Tuning an antibody Fv against a Campylobacter colicin immunity domain-containing protein

The landmark of this site is a tyrosine on a helix, with acidic residues on one side and a greasy patch on the other. It belongs to a colicin immunity domain-containing protein from Campylobacter. All structures and binding effects here are computed predictions, not measurements.

Target: MMILLNTINGSSFVIYNNFLTLMKDFANDKIDASTYQTQFFKLLHKNDGFFNNYYDVMQSLFYDVEEYCPIKELRNAGEIDEIALKNSTINTLNQIKP

Starting Fv: VH: QVQLQQSGAELVRPGASVTLSCKASGYTSDIPFMHWVKQTPVHGLEWIGTIVLGSDGAAYNQKFKGKAILTAGKSSSTAYMELRSLTSEDSAVYYCTGTQGGLTYWGQGTLVTVSA VL: DVVMTQTPLSLPVSLGDQASISCRSSQSVQNFNGVYRLHWYLQKPGQSPNLLIYKLSNRASGVPDRFSGSGSGTDFTLKISRVEAEDLGVYFCSQTLHSPETFGGGTKLEIK

A model of the two together, with the target as the first chain:
């Protein structure tokens, strides 16, 4: 599923239709962690069977996405940074074989 | 303050079905998951399954596949569990749980009593 | 399934005693990033379980510092430095790394 990027007066939209494309783009630095987190939650609300088909690994990844905090000074003890979130995403991608 | 409000106690006969509900409130964002847990004196706490709110998708502990059916309401705050073909083995307290920010919240529990 | 084994099953104490509860997992509950997805709950009489400790050693909001969690490998410990009356109830460990998520059998903390 292709990312659709549109620019309107200097603004860009990032729209994702499936988890695999979203995860690969974050792993490859095409999007930042805040965008990844936002789009991850949006895909959960779109009746997408991918998450349920890979529930065991996607559940673990979801908790890491939820626990991501971009601001170190506001990060609680159980929250994680972008490096940890990317490692989790890459590890999940490695467990999901095409 | 996050609260999970469960439906009231059920007294049901063997062979019937019952549907339990769990409504989340007081959190800063939608809870994307709702988990269900069974508690009995004999088996302790057992995870039944998880519903992804905003989809009809659910995942189940294999032990409860076919016994429990998890669904979500159209709002992103309510989950349902149907227990089918009830037997005395299904008498238990059933909890819903949800996680936000790494913290896990529990509903107050729903007692289901299956009486011949 | 990952089996979570708690000892002791019952722990009689006097108020003010230190208490120590063990939880052992049948396999690793540490994820790729080194985080233990191991949690502790207290269920007081007539109540639902409430989170005490998450991810091995992090106290949940409002949990007093007399509660501490620790461990490594597959062996985990919950300690209460000075038991108070409000600490009585059943303590459960749980793991959320492997599906199905599983719970220990519980440890009842009760007055001697």
């Amino acid at each position: 599923m292709m990312i659709l990027l549109n620019t309107i007066n200097g603004s860009s939209f990032v729209i994702y239709n499936n988890f695999l494309t979203l995860m690969k783009d974050f792993a490859n630095d095409k999007i930042d962690a805040s965008t990844y987190q936002t789009q991850f939650f949006k895909l959960l609300h779109k009746n997408d069977g991918f998450f349920n088909n890979y529930y065991d690994v996607m559940q673990s990844l979801f908790y890491d996405v939820e626990e991501y905090c971009p601001i170190k000074e506001l990060r609680n003890a159980g929250e994680i940074d972008e490096i940890a979130l990317k490692n989790s995403t890459i590890n999940t991608l490695n467990q999901i074989k095409p | 303050q996050v609260q999970l409000q469960q439906s009231g106690a059920e007294l049901v006969r063997p062979g019937a079905s019952v549907t339990l509900s769990c409504k989340a409130s007081g959190y800063t964002s939608d809870i994307p998951f709702m988990h269900w847990v069974k508690q009995t004196p004999v088996h302790g706490l057992e995870w039944i399954g998880t519903i992804v709110l905003g989809s009809d998708g659910a995942a189940y502990n294999q032990k409860f596949k076919g016994k429990a059916i998890l669904t979500a309401g159209k709002s992103s705050s309510t989950a349902y569990m149907e227990l089918r073909s009830l037997t005395s083995e299904d008498s238990a307290v059933y909890y819903c749980t949800g996680t936000q920010g790494g913290l896990t919240y529990w509903g107050q529990g729903t007692l289901v009593t299956v009486s011949a | 399934d990952v089996v979570m084994t708690q000892t002791p099953l019952s722990l009689p104490v006097s108020l003010g005693d230190q208490a120590s509860i063990s939880c052992r997992s049948s396999q690793s509950v540490q994820n790729f990033n080194g985080v233990y997805r191991l949690h502790w709950y207290l269920q007081k009489p007539g109540q639902s379980p409430n989170l005490l400790i998450y991810k091995l050693s992090n106290r949940a909001s409002g949990v007093p510092d007399r509660f501490s969690g620790s461990g490594s490998g597959t062996d985990f410990t919950l300690k209460i430095s000075r038991v108070e009356a409000e600490d009585l109830g059943v303590y459960f460990c749980s793991q959320t790394l492997h599906s199905p998520e599983t719970f220990g059998g519980g440890t009842k903390l009760e007055i001697k």

Binder residues are marked HC or LC for heavy or light chain and numbered sequentially along each; unmarked residues are the target's. The tyrosine is Tyr63, the acids are Asp64, Glu66 and Glu67, and the patch includes Leu44, Phe51 and Phe62. Each design is compared with the parent sequence, meaning the best one so far.

1. HC Thr99Ser removes a methyl group from a CDR-H3 residue that rests against Tyr63. For this binder, the swap is predicted to hinder binding, so Thr stays. No reliable pose emerges to explain why, though the methyl may support the tyrosine contact or the loop's shape.

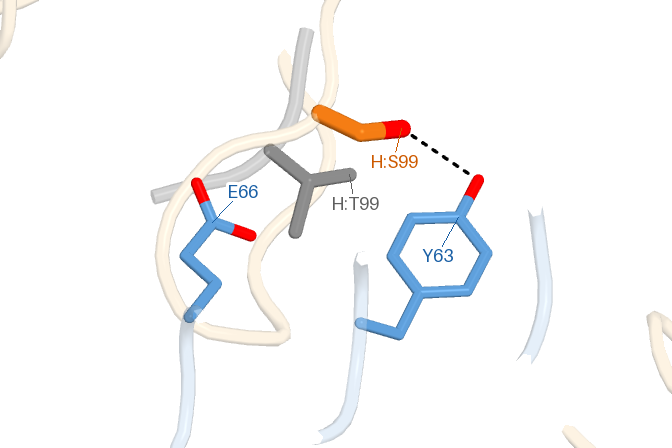
HC Thr99Ser near Tyr63 and Glu66, with the old side chain gray, the new one orange and target residues blue. The close-ups each come from a single predicted structure, whose polar contacts are dashed; the text goes by what most predictions agree on, which may be fewer bonds.

2. HC Ala59Asp puts an acid where a small CDR-H2 side chain meets Tyr55. Following this swap, the binder is expected to bind much more weakly, and Ala is retained. The pose is uncertain, but a carboxylate may be costly to bury beside an aromatic ring and near Asp56.

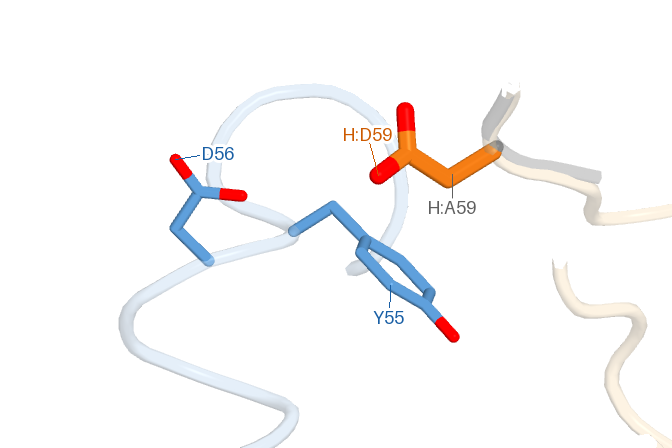
HC Ala59Asp with Tyr55 and Asp56.

3. LC Tyr54Thr + Ser99Ala + Glu101Asp changes a framework residue that grazes Gly78 and CDR-L3 residues that hydrogen-bond to Asp56 and Gln59, respectively. With these swaps, predicted binding improves, and all three enter the parent sequence. LC Thr54 still only grazes Gly78, LC Ala99 sits against Tyr55, and LC Asp101 hydrogen-bonds to Tyr63 as well as Gln59. HC Pro32 picks up Phe41, while LC Thr96 gains packing on Tyr63 and HC Thr99 loses it. CDR-L3 may fit the helix better, but this design cannot credit any one swap.

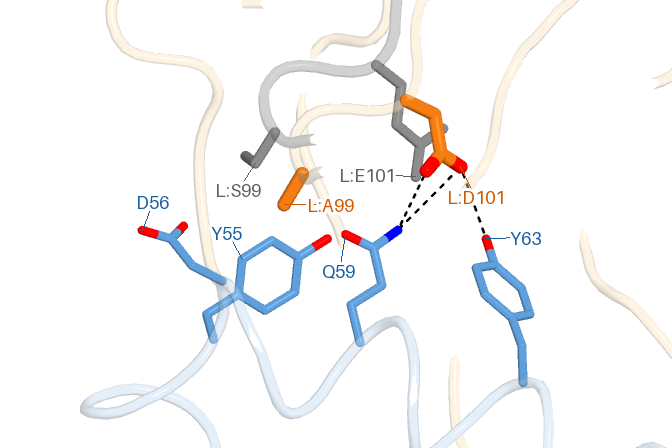
LC Ser99Ala + Glu101Asp with Tyr55, Asp56, Gln59 and Tyr63.

4. LC His98Tyr alters a CDR-L3 residue with no lasting target contact. The binder with this swap is a stronger predicted hit than the parent sequence and replaces it. The new tyrosine only brushes Gln59. Elsewhere HC Ala59 gains Phe51, while HC Asp30 leaves His45 and HC Pro32 leaves Phe62. These contacts don't clearly explain the gain, which may come indirectly through loop shape.

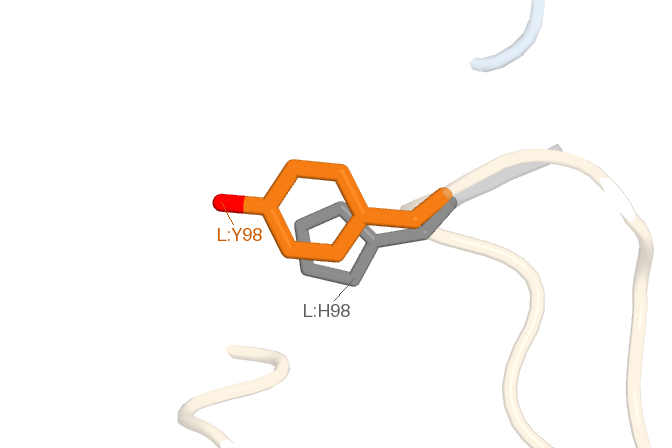
LC His98Tyr, with no target residue near enough to draw.

5. LC Thr96Ile makes a CDR-L3 residue touching Tyr63 larger and nonpolar. For this binder, the swap greatly hinders modelled binding and is dropped. Ile still meets Tyr63, and contacts appear elsewhere, including LC Asn31 with Asp64. However, HC Pro32 loses Phe41, HC Val52 loses Phe51, and HC Leu53 loses its backbone hydrogen bond to His45. Changes so widespread suggest that the extra bulk shifts how the Fv sits.

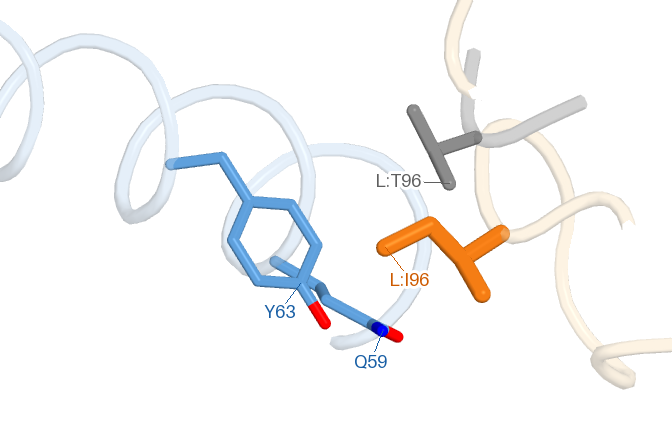
LC Thr96Ile beside Gln59 and Tyr63.

6. LC Asp101Tyr puts a large ring in place of the acid that hydrogen-bonds to Gln59 and Tyr63. Following this swap, the binder is predicted to bind far more weakly, so Asp stays. There is no dependable pose to inspect; crowding and loss of the carboxylate are both plausible causes.

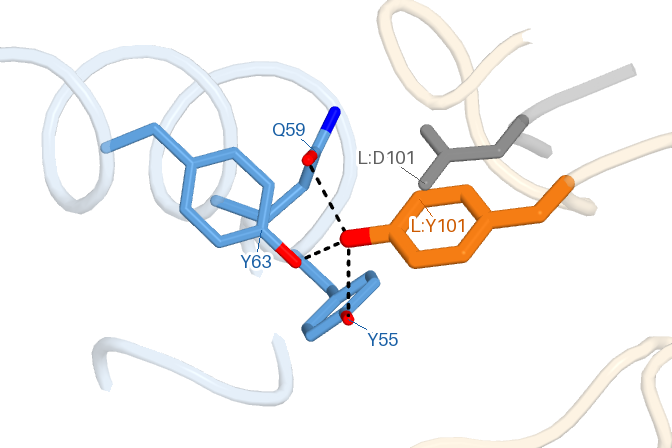
LC Asp101Tyr with Tyr55, Gln59 and Tyr63.

7. LC Arg37Val replaces the CDR-L1 arginine that lies against Tyr63 and forms salt bridges with Asp64 and Glu67. With this swap, computed binding weakens sharply, and Arg is kept. Valine makes no sustained contact, and LC Thr96 and LC Asp101 lose their hold on Tyr63, although HC Thr99 regains it. A short neutral side chain presumably can neither reach nor complement the acidic patch.

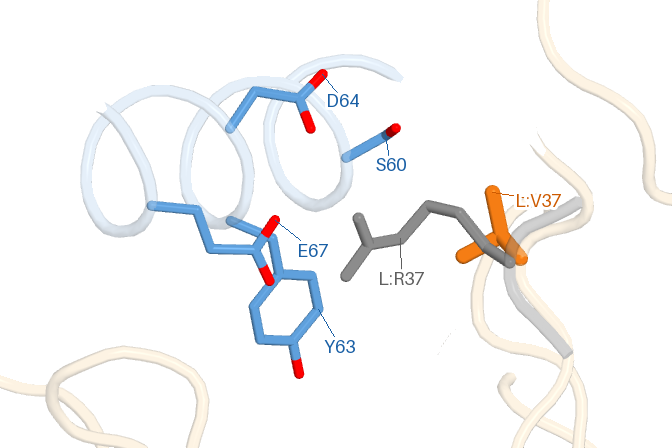
LC Arg37Val with Ser60, Tyr63, Asp64 and Glu67.

8. HC Thr99Phe + LC Thr96Ser + LC Asp101Thr changes the surroundings of Tyr63. In the parent sequence, the first residue skims Tyr63 and Glu66, the second packs against Tyr63, and the third hydrogen-bonds to it and Gln59. The binder with these swaps is a far weaker predicted hit, and none is carried forward. Lacking a trustworthy pose, and with the swaps combined, we cannot separate added bulk from lost contacts.

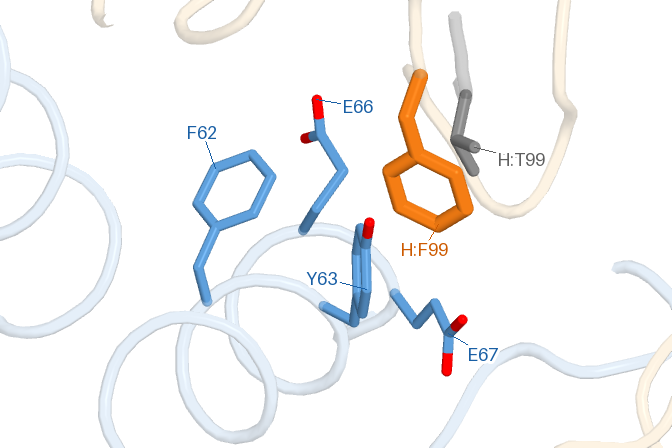
HC Thr99Phe with Phe62, Tyr63, Glu66 and Glu67.

9. LC Asp101His offers Gln59 and Tyr63 an imidazole instead of their carboxylate partner. For this binder, the swap is expected to hinder binding severely, so Asp remains. Histidine keeps the bond to Gln59 but not to Tyr63. Heavy-chain packing rearranges, and LC Asn33 loses its bond to Asn87. Together with design 6, this suggests that a compact hydrogen-bond acceptor suits the space better than a ring.

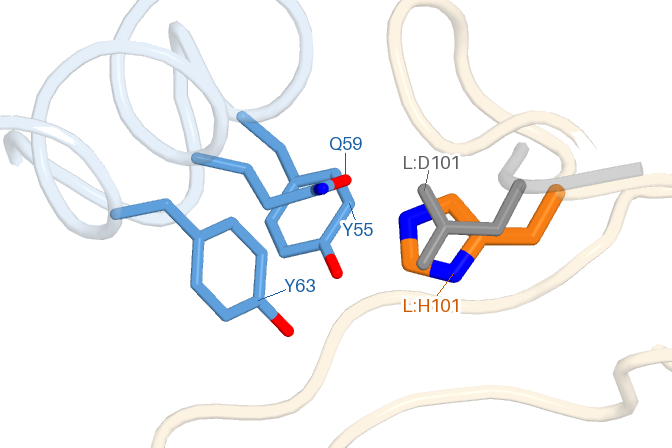
LC Asp101His beside Tyr55, Gln59 and Tyr63.

10. LC Ala99Ser restores the starting residue where alanine nestles against Tyr55, Asp56 and Gln59. Following this swap, the modelled binder binds much more weakly, and Ala stays. Serine touches those residues only lightly, and HC Ala59 loses Phe51. The hydroxyl probably disturbs a snug fit without recovering its earlier bond to Asp56. This isolates one swap from design 3 and supports a role for alanine, at least in this parent sequence.

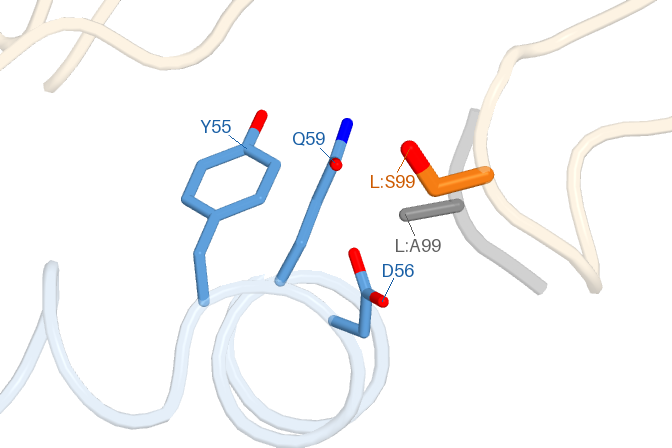
LC Ala99Ser with Tyr55, Asp56 and Gln59.

11. HC Pro32Leu changes a CDR-H1 residue that contacts Phe41 and Glu66. With this swap, predicted binding improves, giving a new parent sequence. Leucine lies against Phe41 and Leu44. Its longer, branched side chain likely covers the hydrophobic patch better, enough to offset a lost backbone hydrogen bond from HC Gly102 to Glu66.

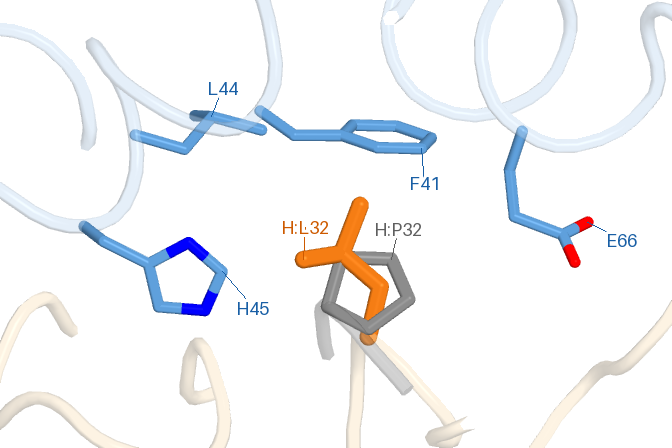
HC Pro32Leu with Phe41, Leu44, His45 and Glu66.

12. HC His35Trp enlarges a CDR-H1 ring that leans on Tyr63. The binder with this swap is a weaker computed hit than the parent sequence, which stands. Tryptophan still touches Tyr63, but HC Leu32 loses Leu44, and HC Thr50 and HC Val52 lose Phe51. The bigger ring may prop the heavy chain away from the patch.

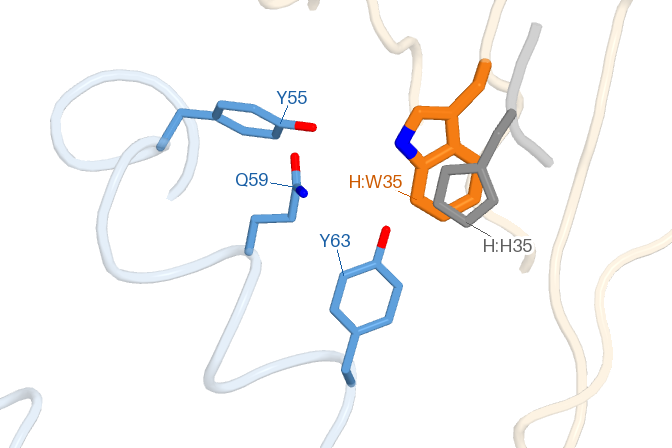
HC His35Trp with Tyr55, Gln59 and Tyr63.

13. HC Thr50Met lengthens a CDR-H2 residue seated against Phe51 and Tyr55. For this binder, the swap is predicted to hinder binding greatly and is discarded. Methionine reaches Phe62 instead. HC Phe33 trades Phe51 for Phe41 and Glu66, HC Val52 also loses Phe51, and HC Leu32 loses Leu44. The added length apparently disrupts packing that a short residue allows.

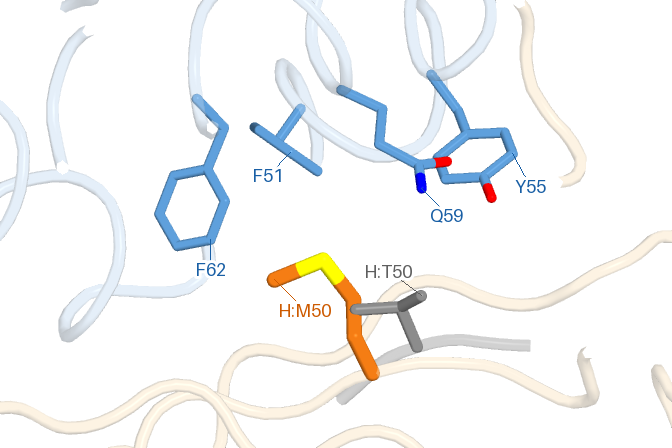
HC Thr50Met among Phe51, Tyr55, Gln59 and Phe62.

14. HC Gly101Thr adds a side chain where the CDR-H3 backbone hydrogen-bonds to Glu66 and Asn76. With this swap, expected binding weakens a great deal, so Gly stays. The Glu66 bond survives, but the Asn76 bond goes, as does that between HC Leu53 and His45. Glycine may permit a close approach or backbone shape that threonine cannot.

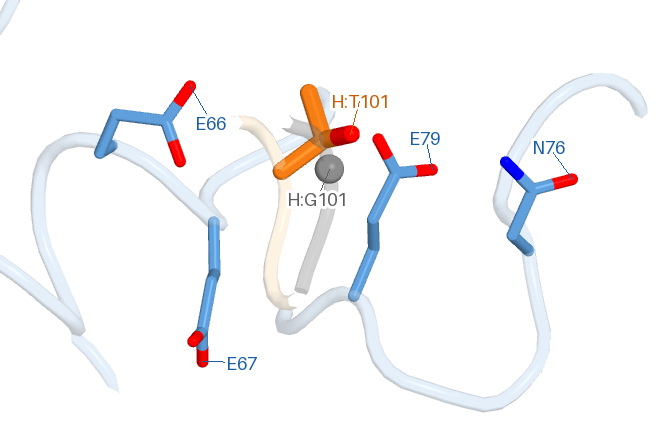
HC Gly101Thr with Glu66, Glu67, Asn76 and Glu79.

15. HC Phe33Met replaces the CDR-H1 ring that spans Leu44, Phe51 and Phe62. With this swap, modelled binding weakens, and Phe is retained. Methionine holds only Phe62. HC Ile31 gains Phe41, but HC Leu32 loses Phe41 and Leu44, and HC Thr50 loses Phe51. A broad, rigid ring seems to organize this cluster better than a flexible chain.

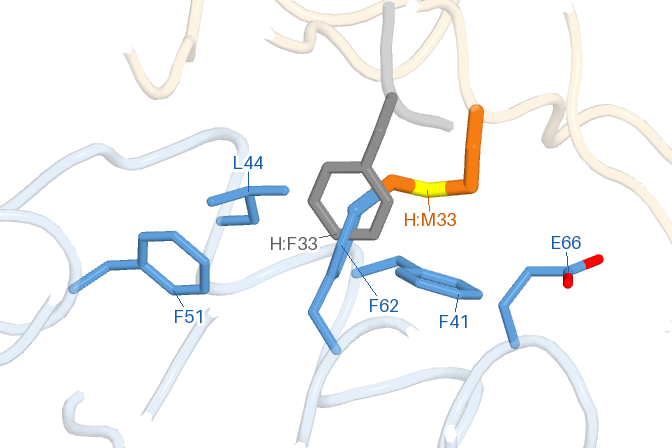
HC Phe33Met with Phe41, Leu44, Phe51, Phe62 and Glu66.

The best overall is design 11, carrying HC Pro32Leu and LC Tyr54Thr + His98Tyr + Ser99Ala + Glu101Asp. It is predicted to bind far better than the starting Fv, with a confidently modelled interface.

Final Fv: VH: QVQLQQSGAELVRPGASVTLSCKASGYTSDILFMHWVKQTPVHGLEWIGTIVLGSDGAAYNQKFKGKAILTAGKSSSTAYMELRSLTSEDSAVYYCTGTQGGLTYWGQGTLVTVSA VL: DVVMTQTPLSLPVSLGDQASISCRSSQSVQNFNGVYRLHWYLQKPGQSPNLLITKLSNRASGVPDRFSGSGSGTDFTLKISRVEAEDLGVYFCSQTLYAPDTFGGGTKLEIK

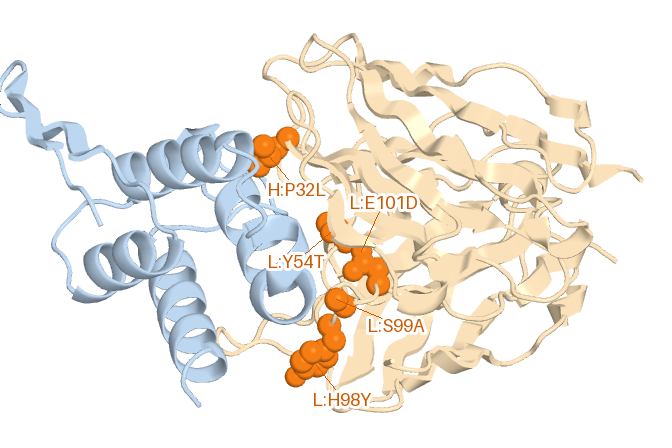
The final complex, with the target pale blue, the binder pale orange and side chains changed from the start shown as orange spheres.

So what does this target want? Around Tyr63, the predictions favor modest side chains: LC Asp101 bonding to Gln59 and Tyr63, LC Thr96 and HC His35 against the ring, and Thr over Ser at HC 99. Nearby, they prefer Ala at LC 99 and, for unclear reasons, Tyr at LC 98.

At the acidic patch, they favor a long, positive side chain at LC Arg37, joined by the untested LC Lys55 salt bridge to Glu67, and a bare backbone at HC Gly101 facing Glu66 and Asn76. At the hydrophobic patch, they favor aliphatic HC Leu32 and aromatic HC Phe33, with small HC Thr50 and HC Ala59 against Phe51 and Tyr55.

The predictions argue against extra bulk around Tyr63 or at HC 50 and HC 101, an acid at HC 59, and removing the arginine. Check the whole interface after each swap, since a new residue can keep its own contact while its neighbors lose theirs.